# A nanobody against Rickettsiella TusA

The target was the tRNA 5-methylaminomethyl-2-thiouridine synthase TusA from Rickettsiella.

Target sequence: MNNRSVYNIHEDCELSGNTAKNSSTKNIYRLDARRLLCPLPVIRVQERVKQLNAGDILEVVCTDKGSLSDISAWCRVHGHHLVSSHSQQREIFMTVQVGSA

Starting nanobody, numbered sequentially along the chain: QVQLVESGGSLVQPGGSLRLSCAASGRTDSNRVDGWFRQAPGKEREFVAAIRWKLDVTNYADSAKGRFTLSRDNTKNTVYLQMNSLKPDDTAVYYCAALEGPSLFLFLRVASYWGQGTQVTVSS

This is the structural model for those sequences.
């Protein structure tokens, strides 16, 4: 619903795309995959990433504990980067950066 | 202990521009979210824009895209909302809000700290 923003970003550790002029633009999107059981969350991530560009950020929220493992492995296999994750109140939040083709 | 102080609300003509500021004190962790909500008379409070501070990545409500720009100043611990091409529908009290934690999902649901609000009026 509120996922059409356009702003640049790169992660400080590995994803920082900070150039001398720092002019890169990356978008961030949200995917709500709560109340879905394996394998649905990773399938939803896969479908959404098809609509995104390299460098874009997708924040995913899930409630199925297996989804962190599934999405992490899926990112690794397909060249995407799981930037961070954390859990709060039975919800798992993941930050995924879409990789280059 | 966290305090948010908004400034910059004013009366402007349609098509005009306005820059809102939100100075934060008491915040030390860069792994946080700051942003803006607004509430027009008779309407529920709605999301406008948010930034994940450490990543310097922003998300905008559909009503704000293309017209509003959210940015940060690390040295002043301040976020700015540059509002361009203002319309009468943008008239509202604008609230700065913050979450200790990195998630935009959580910010939209349970932002923990709020400023007092600053009135923006777009009228001709």
């Amino acid at each position: 619903m509120n996922n059409r923003s356009v702003y640049n970003i790169h992660e400080d550790c590995e994803l920082s795309g900070n150039t001398a002029k720092n002019s890169s633009t990356k978008n961030i999107y949200r995917l709500d995959a709560r109340r879905l059981l394996c394998p649905l969350p990773v399938i939803r991530v896969q479908e959404r990433v098809k609509q995104l560009n390299a460098g874009d950020i997708l924040e995913v929220v899930c409630t199925d504990k297996g989804s962190l493992s599934d999405i992490s492995a899926w990112c690794r296999v397909h060249g995407h980067h799981l930037v961070s994750s954390h859990s709060q109140q039975r919800e798992i939040f993941m930050t995924v950066q879409v990789g280059s083709a | 202990q966290v305090q948010l102080v908004e400034s910059g609300g004013s009366l402007v003509q349609p098509g005009g521009s306005l820059r809102l500021s939100c100075a934060a004190s008491g915040r030390t962790d860069s792994n946080r979210v700051d942003g803006w909500f607004r509430q027009a008379p008779g309407k529920e409070r709605e999301f406008v824009a948010a930034i994940r501070w450490k990543l310097d990545v922003t998300n905008y409500a559909d009503s704000a895209k293309g017209r509003f720009t959210l940015s940060r100043d690390n040295t002043k611990n301040t976020v700015y909302l540059q509002m361009n091409s203002l319309k009468p529908d943008d008239t509202a009290v604008y609230y700065c809000a913050a979450l200790e934690g990195p998630s935009l999902f959580l910010f939209l649901r349970v932002a923990s700290y709020w400023g007092q609000g600053t009135q923006v009026t777009v009228s001709s």

Every structure and binding effect described here was inferred by computation, and none was observed in an experiment.

## The CDR2 and CDR3 loops

We began with V57Y+L106M, in the nanobody's CDR2 and CDR3 respectively. The starting design had no reliable placement on the target, so neither old residue had known partners. The pair was predicted to be deleterious. The variant could not be placed either, which left no contacts to explain the result.

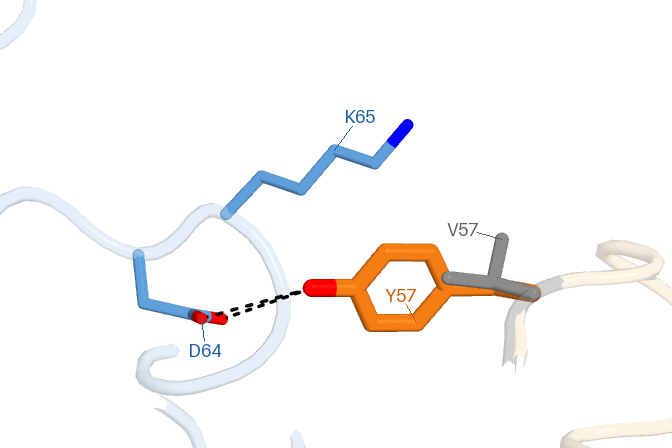
V57Y near target D64 and K65, with the old binder overlaid on the new pose; close-ups show old side chains in gray, new ones in orange and target residues in blue. Each close-up shows one of several predicted models, with close polar atoms joined by dashes; some don't hold up in repeat predictions, and the text doesn't count them.

Round two returned to the start with D56E+F105S, lengthening an acid in CDR2 and removing a ring from CDR3, both without assignable contacts. Computed binding went down. The pose stayed uncertain, and the two effects could not be separated.

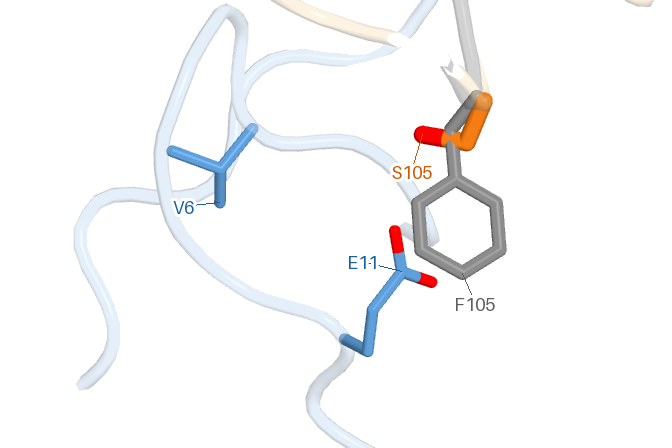
F105S with target V6 and E11.

Next came R52E alone, a charge reversal at a CDR2 residue whose partners were likewise unknown. Predicted affinity fell. A preference for arginine over an acid was plausible, though no dependable pose showed why.

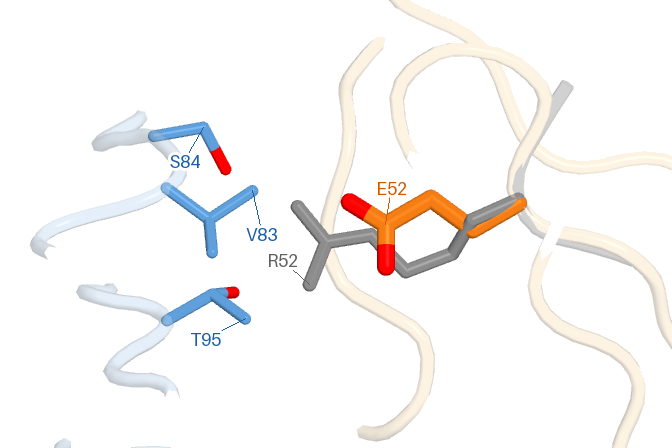
R52E with target V83, S84 and T95.

T58I+F105R removed a hydroxyl from CDR2 and put a positive charge in CDR3, again at positions with no established contacts. The variant scored below the start in the predictions and offered no trustworthy interface to interpret.

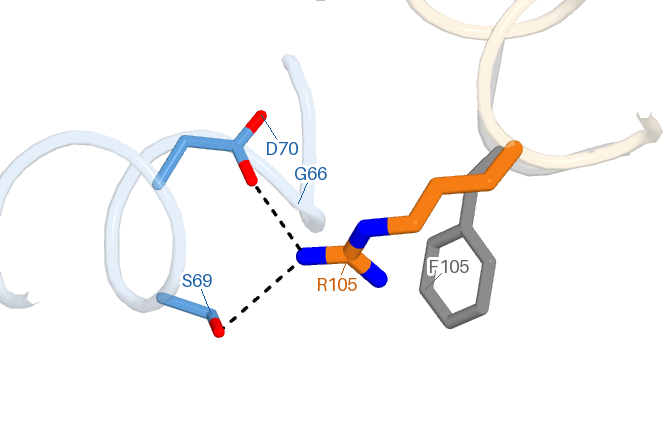
F105R with target G66, S69 and D70.

In round five, D56N+L108Q replaced a CDR2 acid and a CDR3 leucine, neither with known partners, by neutral amides. Computed binding went down, the placement remained unresolved, and we kept the starting sequence.

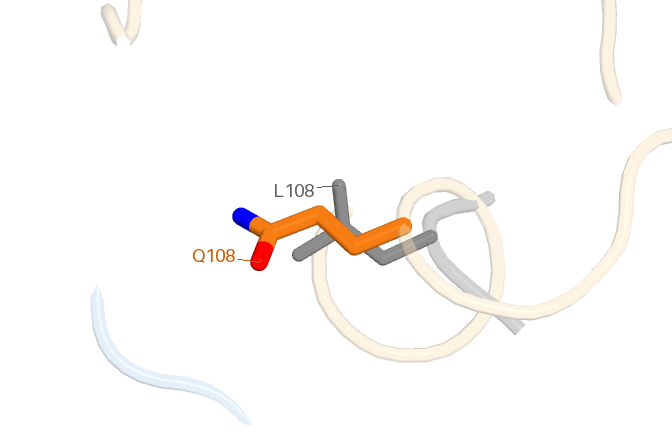
L108Q, with no target residue close enough to draw.

## Positions 33 and 57

V33T+V57A changed two valines with no defined contacts, one in CDR1 and one in CDR2. Predicted affinity rose sharply, and this became the working design.

There was now a credible pose. Binder A57 rested against target K26, I28 and I57, while T33 made no consistent contact. Next door, binder T58 formed backbone-to-backbone hydrogen bonds with target K26 and I28. A small side chain at 57 may have let CDR2 approach closely enough to pair with that strand, which would also fit the earlier result with tyrosine. Still, neither mutation was tested alone.

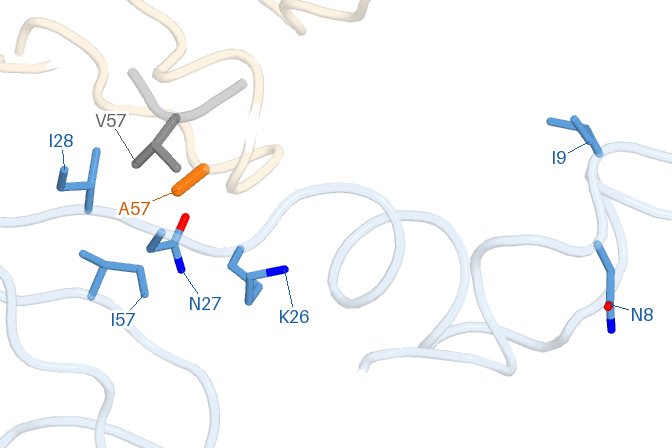
V57A with target K26, N27, I28 and I57.

## CDR3 and the target's strands

Round seven tried L104I+F105Y. Binder L104 lay against target I28 and R30, and F105 touched target R30, L31, D32, E59, V60, V61 and F93. Both also hydrogen-bonded to target E59 through the backbone. The pair was predicted to be strongly deleterious, and the pose became unreliable. Moving a branch point or adding a hydroxyl could each have upset such a close fit.

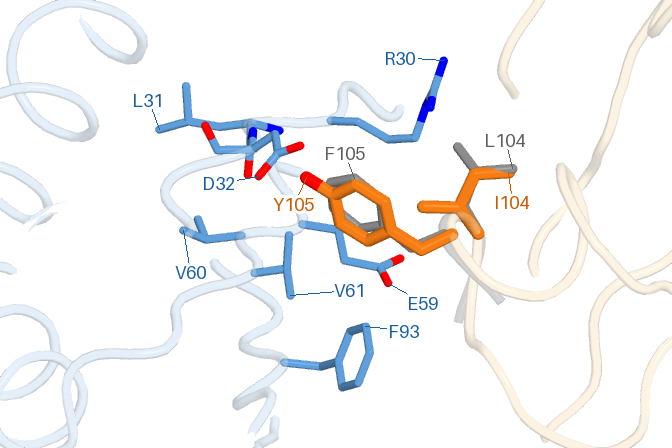
L104I+F105Y laid onto the earlier pose, with target R30, E59, V61 and F93.

F105T+L106I altered the same well-surrounded phenylalanine and its neighbor L106, which leaned on target F93. Computed binding went down steeply, and no dependable placement survived. Threonine was probably too small and polar to cover this patch, although the change at 106 may have contributed.

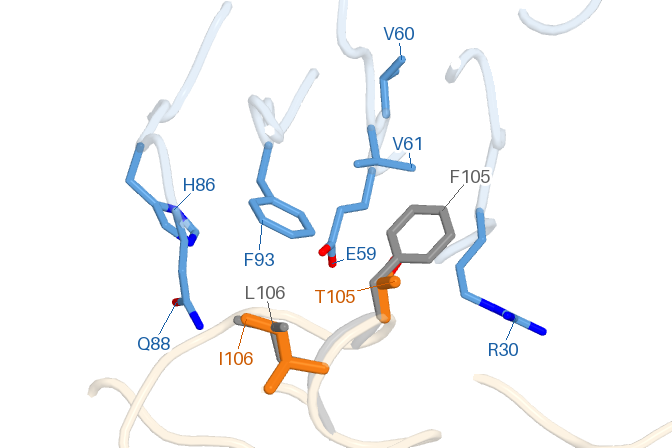
F105T+L106I laid onto the earlier pose, with target R30, E59, V61 and F93.

We then tested T58S+S103N. Binder T58 supplied the backbone pairing with target K26 and I28, and S103 in CDR3 hydrogen-bonded to target E59. The prediction put this variant far below the working design.

S58 kept the pairing, but N103 lost the bond to target E59 and lay against target F93 instead. The pose shifted, separating binder A57 from target I57 and breaking the backbone bond from F105 to target E59. This suggested that the longer amide could not do serine's job.

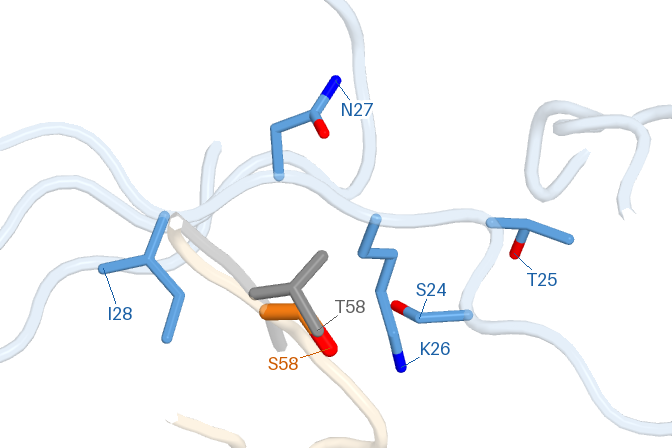
T58S with target K26, N27 and I28.

Round ten, T58S+S103D, revisited those two hydrogen-bonding residues, this time with an acid at 103. Predicted affinity fell a long way.

S58 again held its backbone bonds. D103 touched target F93 and placed its negative charge near target E59, so a hydrogen bond had given way to likely repulsion. Binder A57 also lost target I57, and F105 lost target D32. Position 103 was the likelier cause, but both rounds included T58S, so its cost remained unknown.

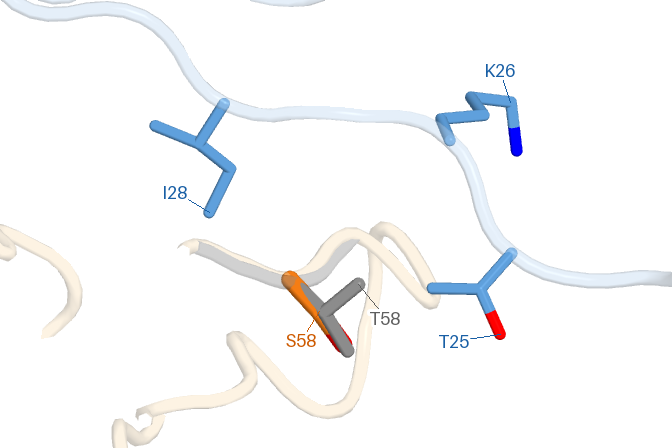
T58S with target T25, K26 and I28.

F105G, on its own, removed the side chain that spread from target R30 across to V61 and F93. It was predicted to be highly deleterious, and the nanobody could no longer be placed with confidence. Glycine presumably left the patch uncovered and loosened a loop that needed to hold its backbone against target E59.

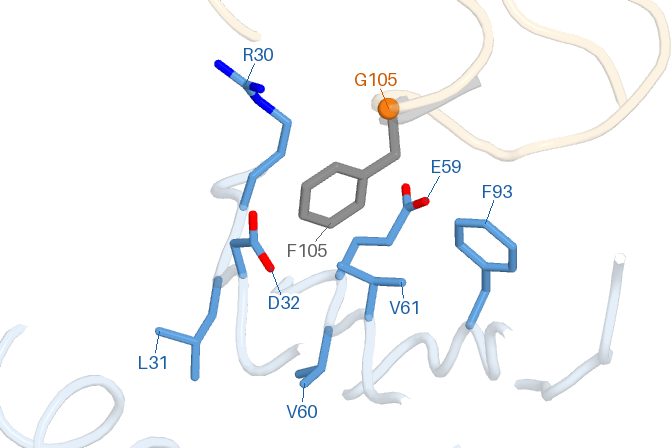
F105G laid onto the earlier pose, with target R30, E59, V61 and F93.

F105Y, now without L104I, added just a hydroxyl to the ring occupying that patch. Computed binding dropped sharply, and the pose again became uncertain. The site seemed to lack room or a suitable partner for the hydroxyl. This mutation could therefore have accounted for round seven by itself.

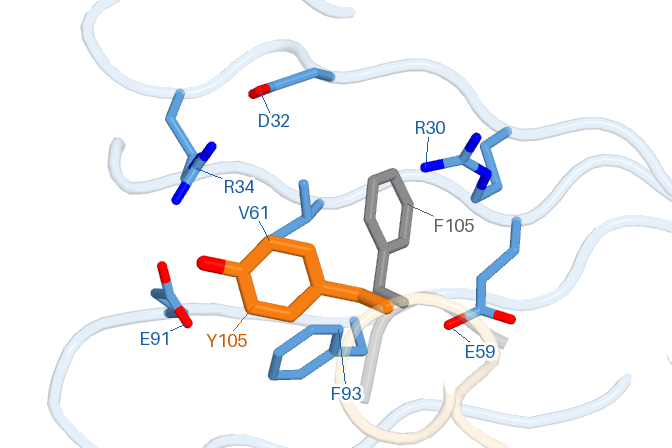
F105Y laid onto the earlier pose, with target R30, D32, E59, V61 and F93.

Round thirteen was D56G+F105L. Binder D56 only grazed target S24 and K26, whereas F105 had its broad contact around target V61. The variant scored far below the working design in the predictions and had no convincing pose. Leucine kept the nonpolar character, so its shape may have been unsuitable, or the glycine may have made CDR2 too flexible.

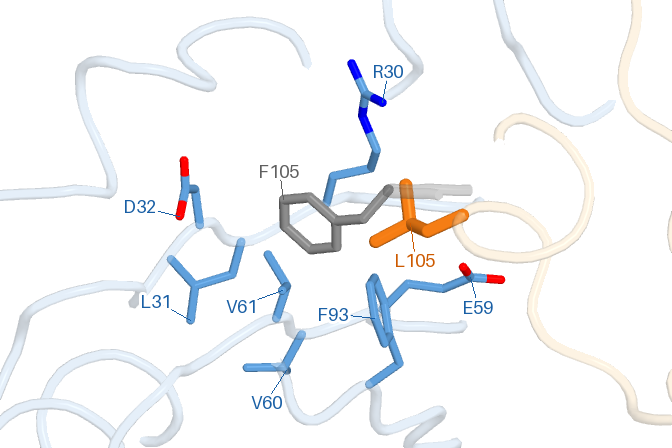
F105L with target R30, E59, V61 and F93.

## The edges and center of the interface

V110S changed a CDR3 valine that had no persistent contact with the target. It was predicted to be beneficial and joined the working design. Serine made no lasting contact either, so the interface did not explain the gain. An effect on the loop's shape or solvent exposure was possible.

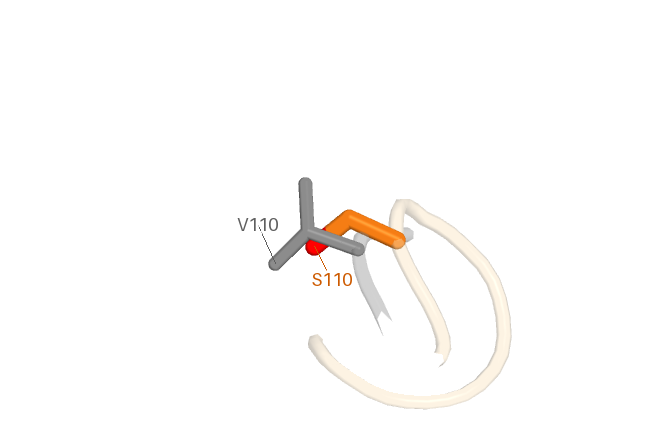
V110S, with no target residue close enough to draw.

K54L+S103N followed. Binder K54 in CDR2 just brushed target C13, and S103 held its hydrogen bond to target E59. Predicted affinity fell steeply.

The pose shifted, with L54 against target E14 and N103 once more against target F93. Every variant that gave up serine 103 had now fared much worse, with either of two accompanying mutations. That strengthened the case for its bond to target E59, without isolating it.

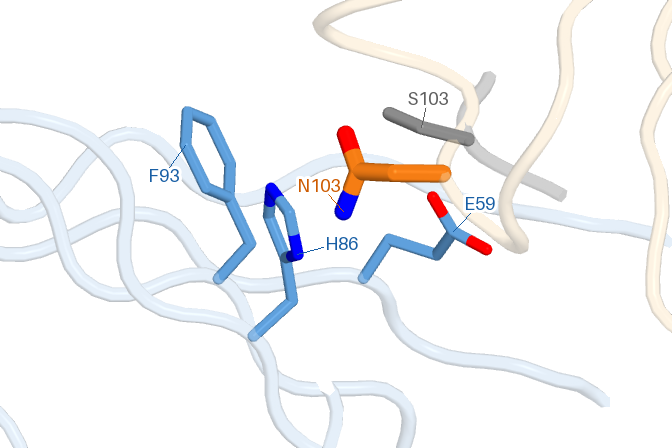
S103N with target E59, H86 and F93.

Round sixteen introduced R52N+A57P in CDR2. Binder R52 lay on target I28, formed a salt bridge with target E59 and hydrogen-bonded to target T95, while A57 sat against target K26 and I28. Computed binding went down by a large margin, and the placement became unreliable.

Asparagine lacked the charge and reach for that salt bridge, and proline may have distorted the backbone beside the strand pairing. Either could have been responsible.

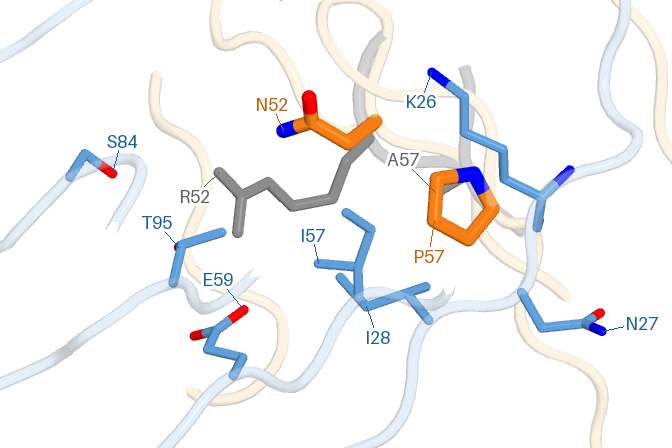
R52N+A57P laid onto the earlier pose, with target K26, I28, E59 and T95.

Then came N31D+F105I. Binder N31 in CDR1 had no regular partner on the target, while F105 still covered the patch around target R30, V61 and F93. Predicted affinity rose, and both mutations were carried forward.

D31 made no steady contact. I105 kept target R30, E59, V61 and F93, along with the backbone bond to E59, but gave up L31, D32 and V60. The pose shifted, and binder R52 gained packing against target T95. A compact, branched hydrocarbon may have seated the loop better despite touching less, though D31 could also have helped indirectly.

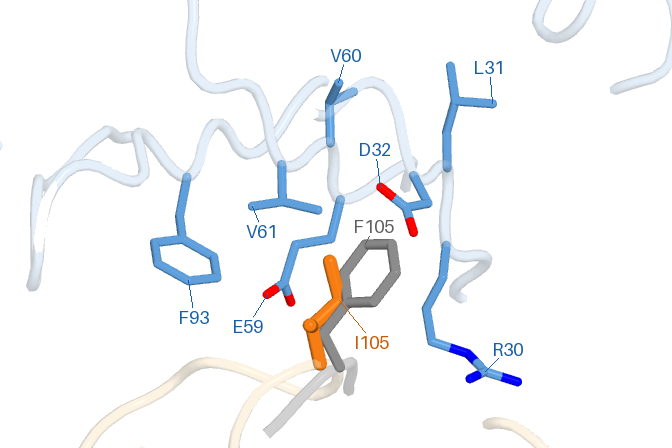
F105I with target R30, E59, V61 and F93.

I105M replaced that isoleucine, with its packing and its backbone bond to target E59, by a longer, more flexible side chain. The mutation was predicted to be deleterious, so isoleucine stayed.

M105 retained the same packing partners and added target V60, but the pose moved and the backbone bond disappeared. Holding the main chain in position apparently mattered more than reaching extra surface.

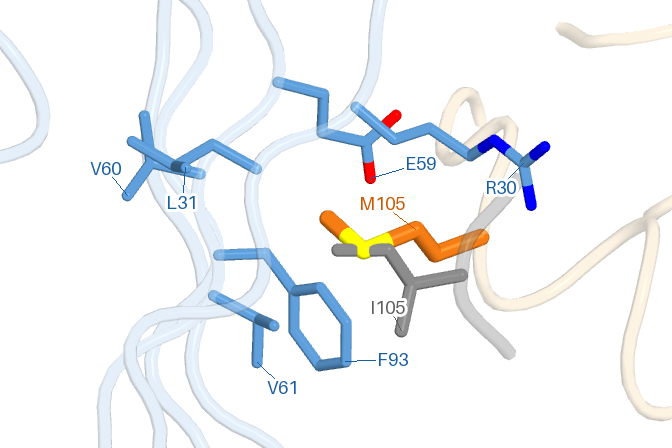
I105M with target R30, E59, V60, V61 and F93.

## The assembled interface

The best design overall came from round seventeen and carried N31D+V33T+V57A+F105I+V110S. It had a confidently modelled interface and scored far above the start in predicted binding.

Final sequence: QVQLVESGGSLVQPGGSLRLSCAASGRTDSDRTDGWFRQAPGKEREFVAAIRWKLDATNYADSAKGRFTLSRDNTKNTVYLQMNSLKPDDTAVYYCAALEGPSLILFLRSASYWGQGTQVTVSS

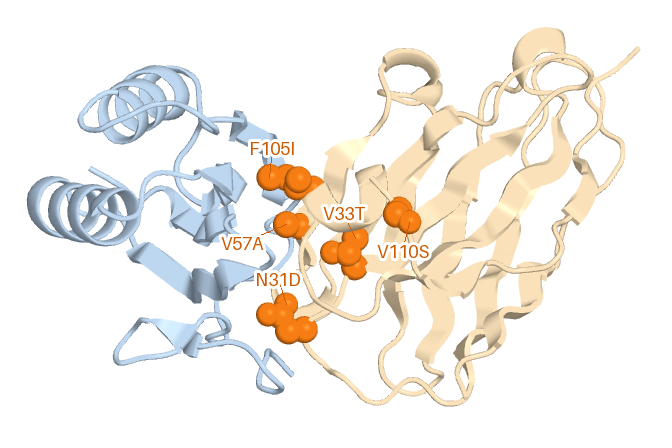
The final complex, with the target in pale blue, the binder in pale orange and the side chains that differ from the start as orange spheres.

The predictions favored a binder that met the target's strands with both CDR2 and CDR3. In CDR2, that meant a small residue such as A57 against target K26, I28 and I57, beside the backbone pairing of T58 with target K26 and I28. Hydrogen bonds from binder L55 and N59 supported the same stretch. Variants with tyrosine or proline at 57 fared worse, though each carried another mutation.

Target E59 was the polar hub. It took a salt bridge from binder R52, a hydrogen bond from S103 and backbone bonds from L104 and I105. The models favored a long positive side chain at 52, which also reached target S84 and T95, and a small hydroxyl at 103. Acids and amides at either position looked best avoided.

Around that hub, binder L104, I105, L106 and L108 laid nonpolar side chains over target I28, R30, V61 and F93. Binder R109 formed a salt bridge with target E91, although it also sat near the like-charged target R34. Position 105 was selective: isoleucine or phenylalanine supported a confident pose, methionine was less favorable than isoleucine, and glycine and tyrosine were strongly disfavored. Variants with serine, threonine, arginine or leucine there also did worse, though never as single mutations. Away from the contacts, serine was preferred to valine at 110. Overall, the predictions favored side chains that fitted closely while preserving the hydrogen bonds to target K26, I28 and E59.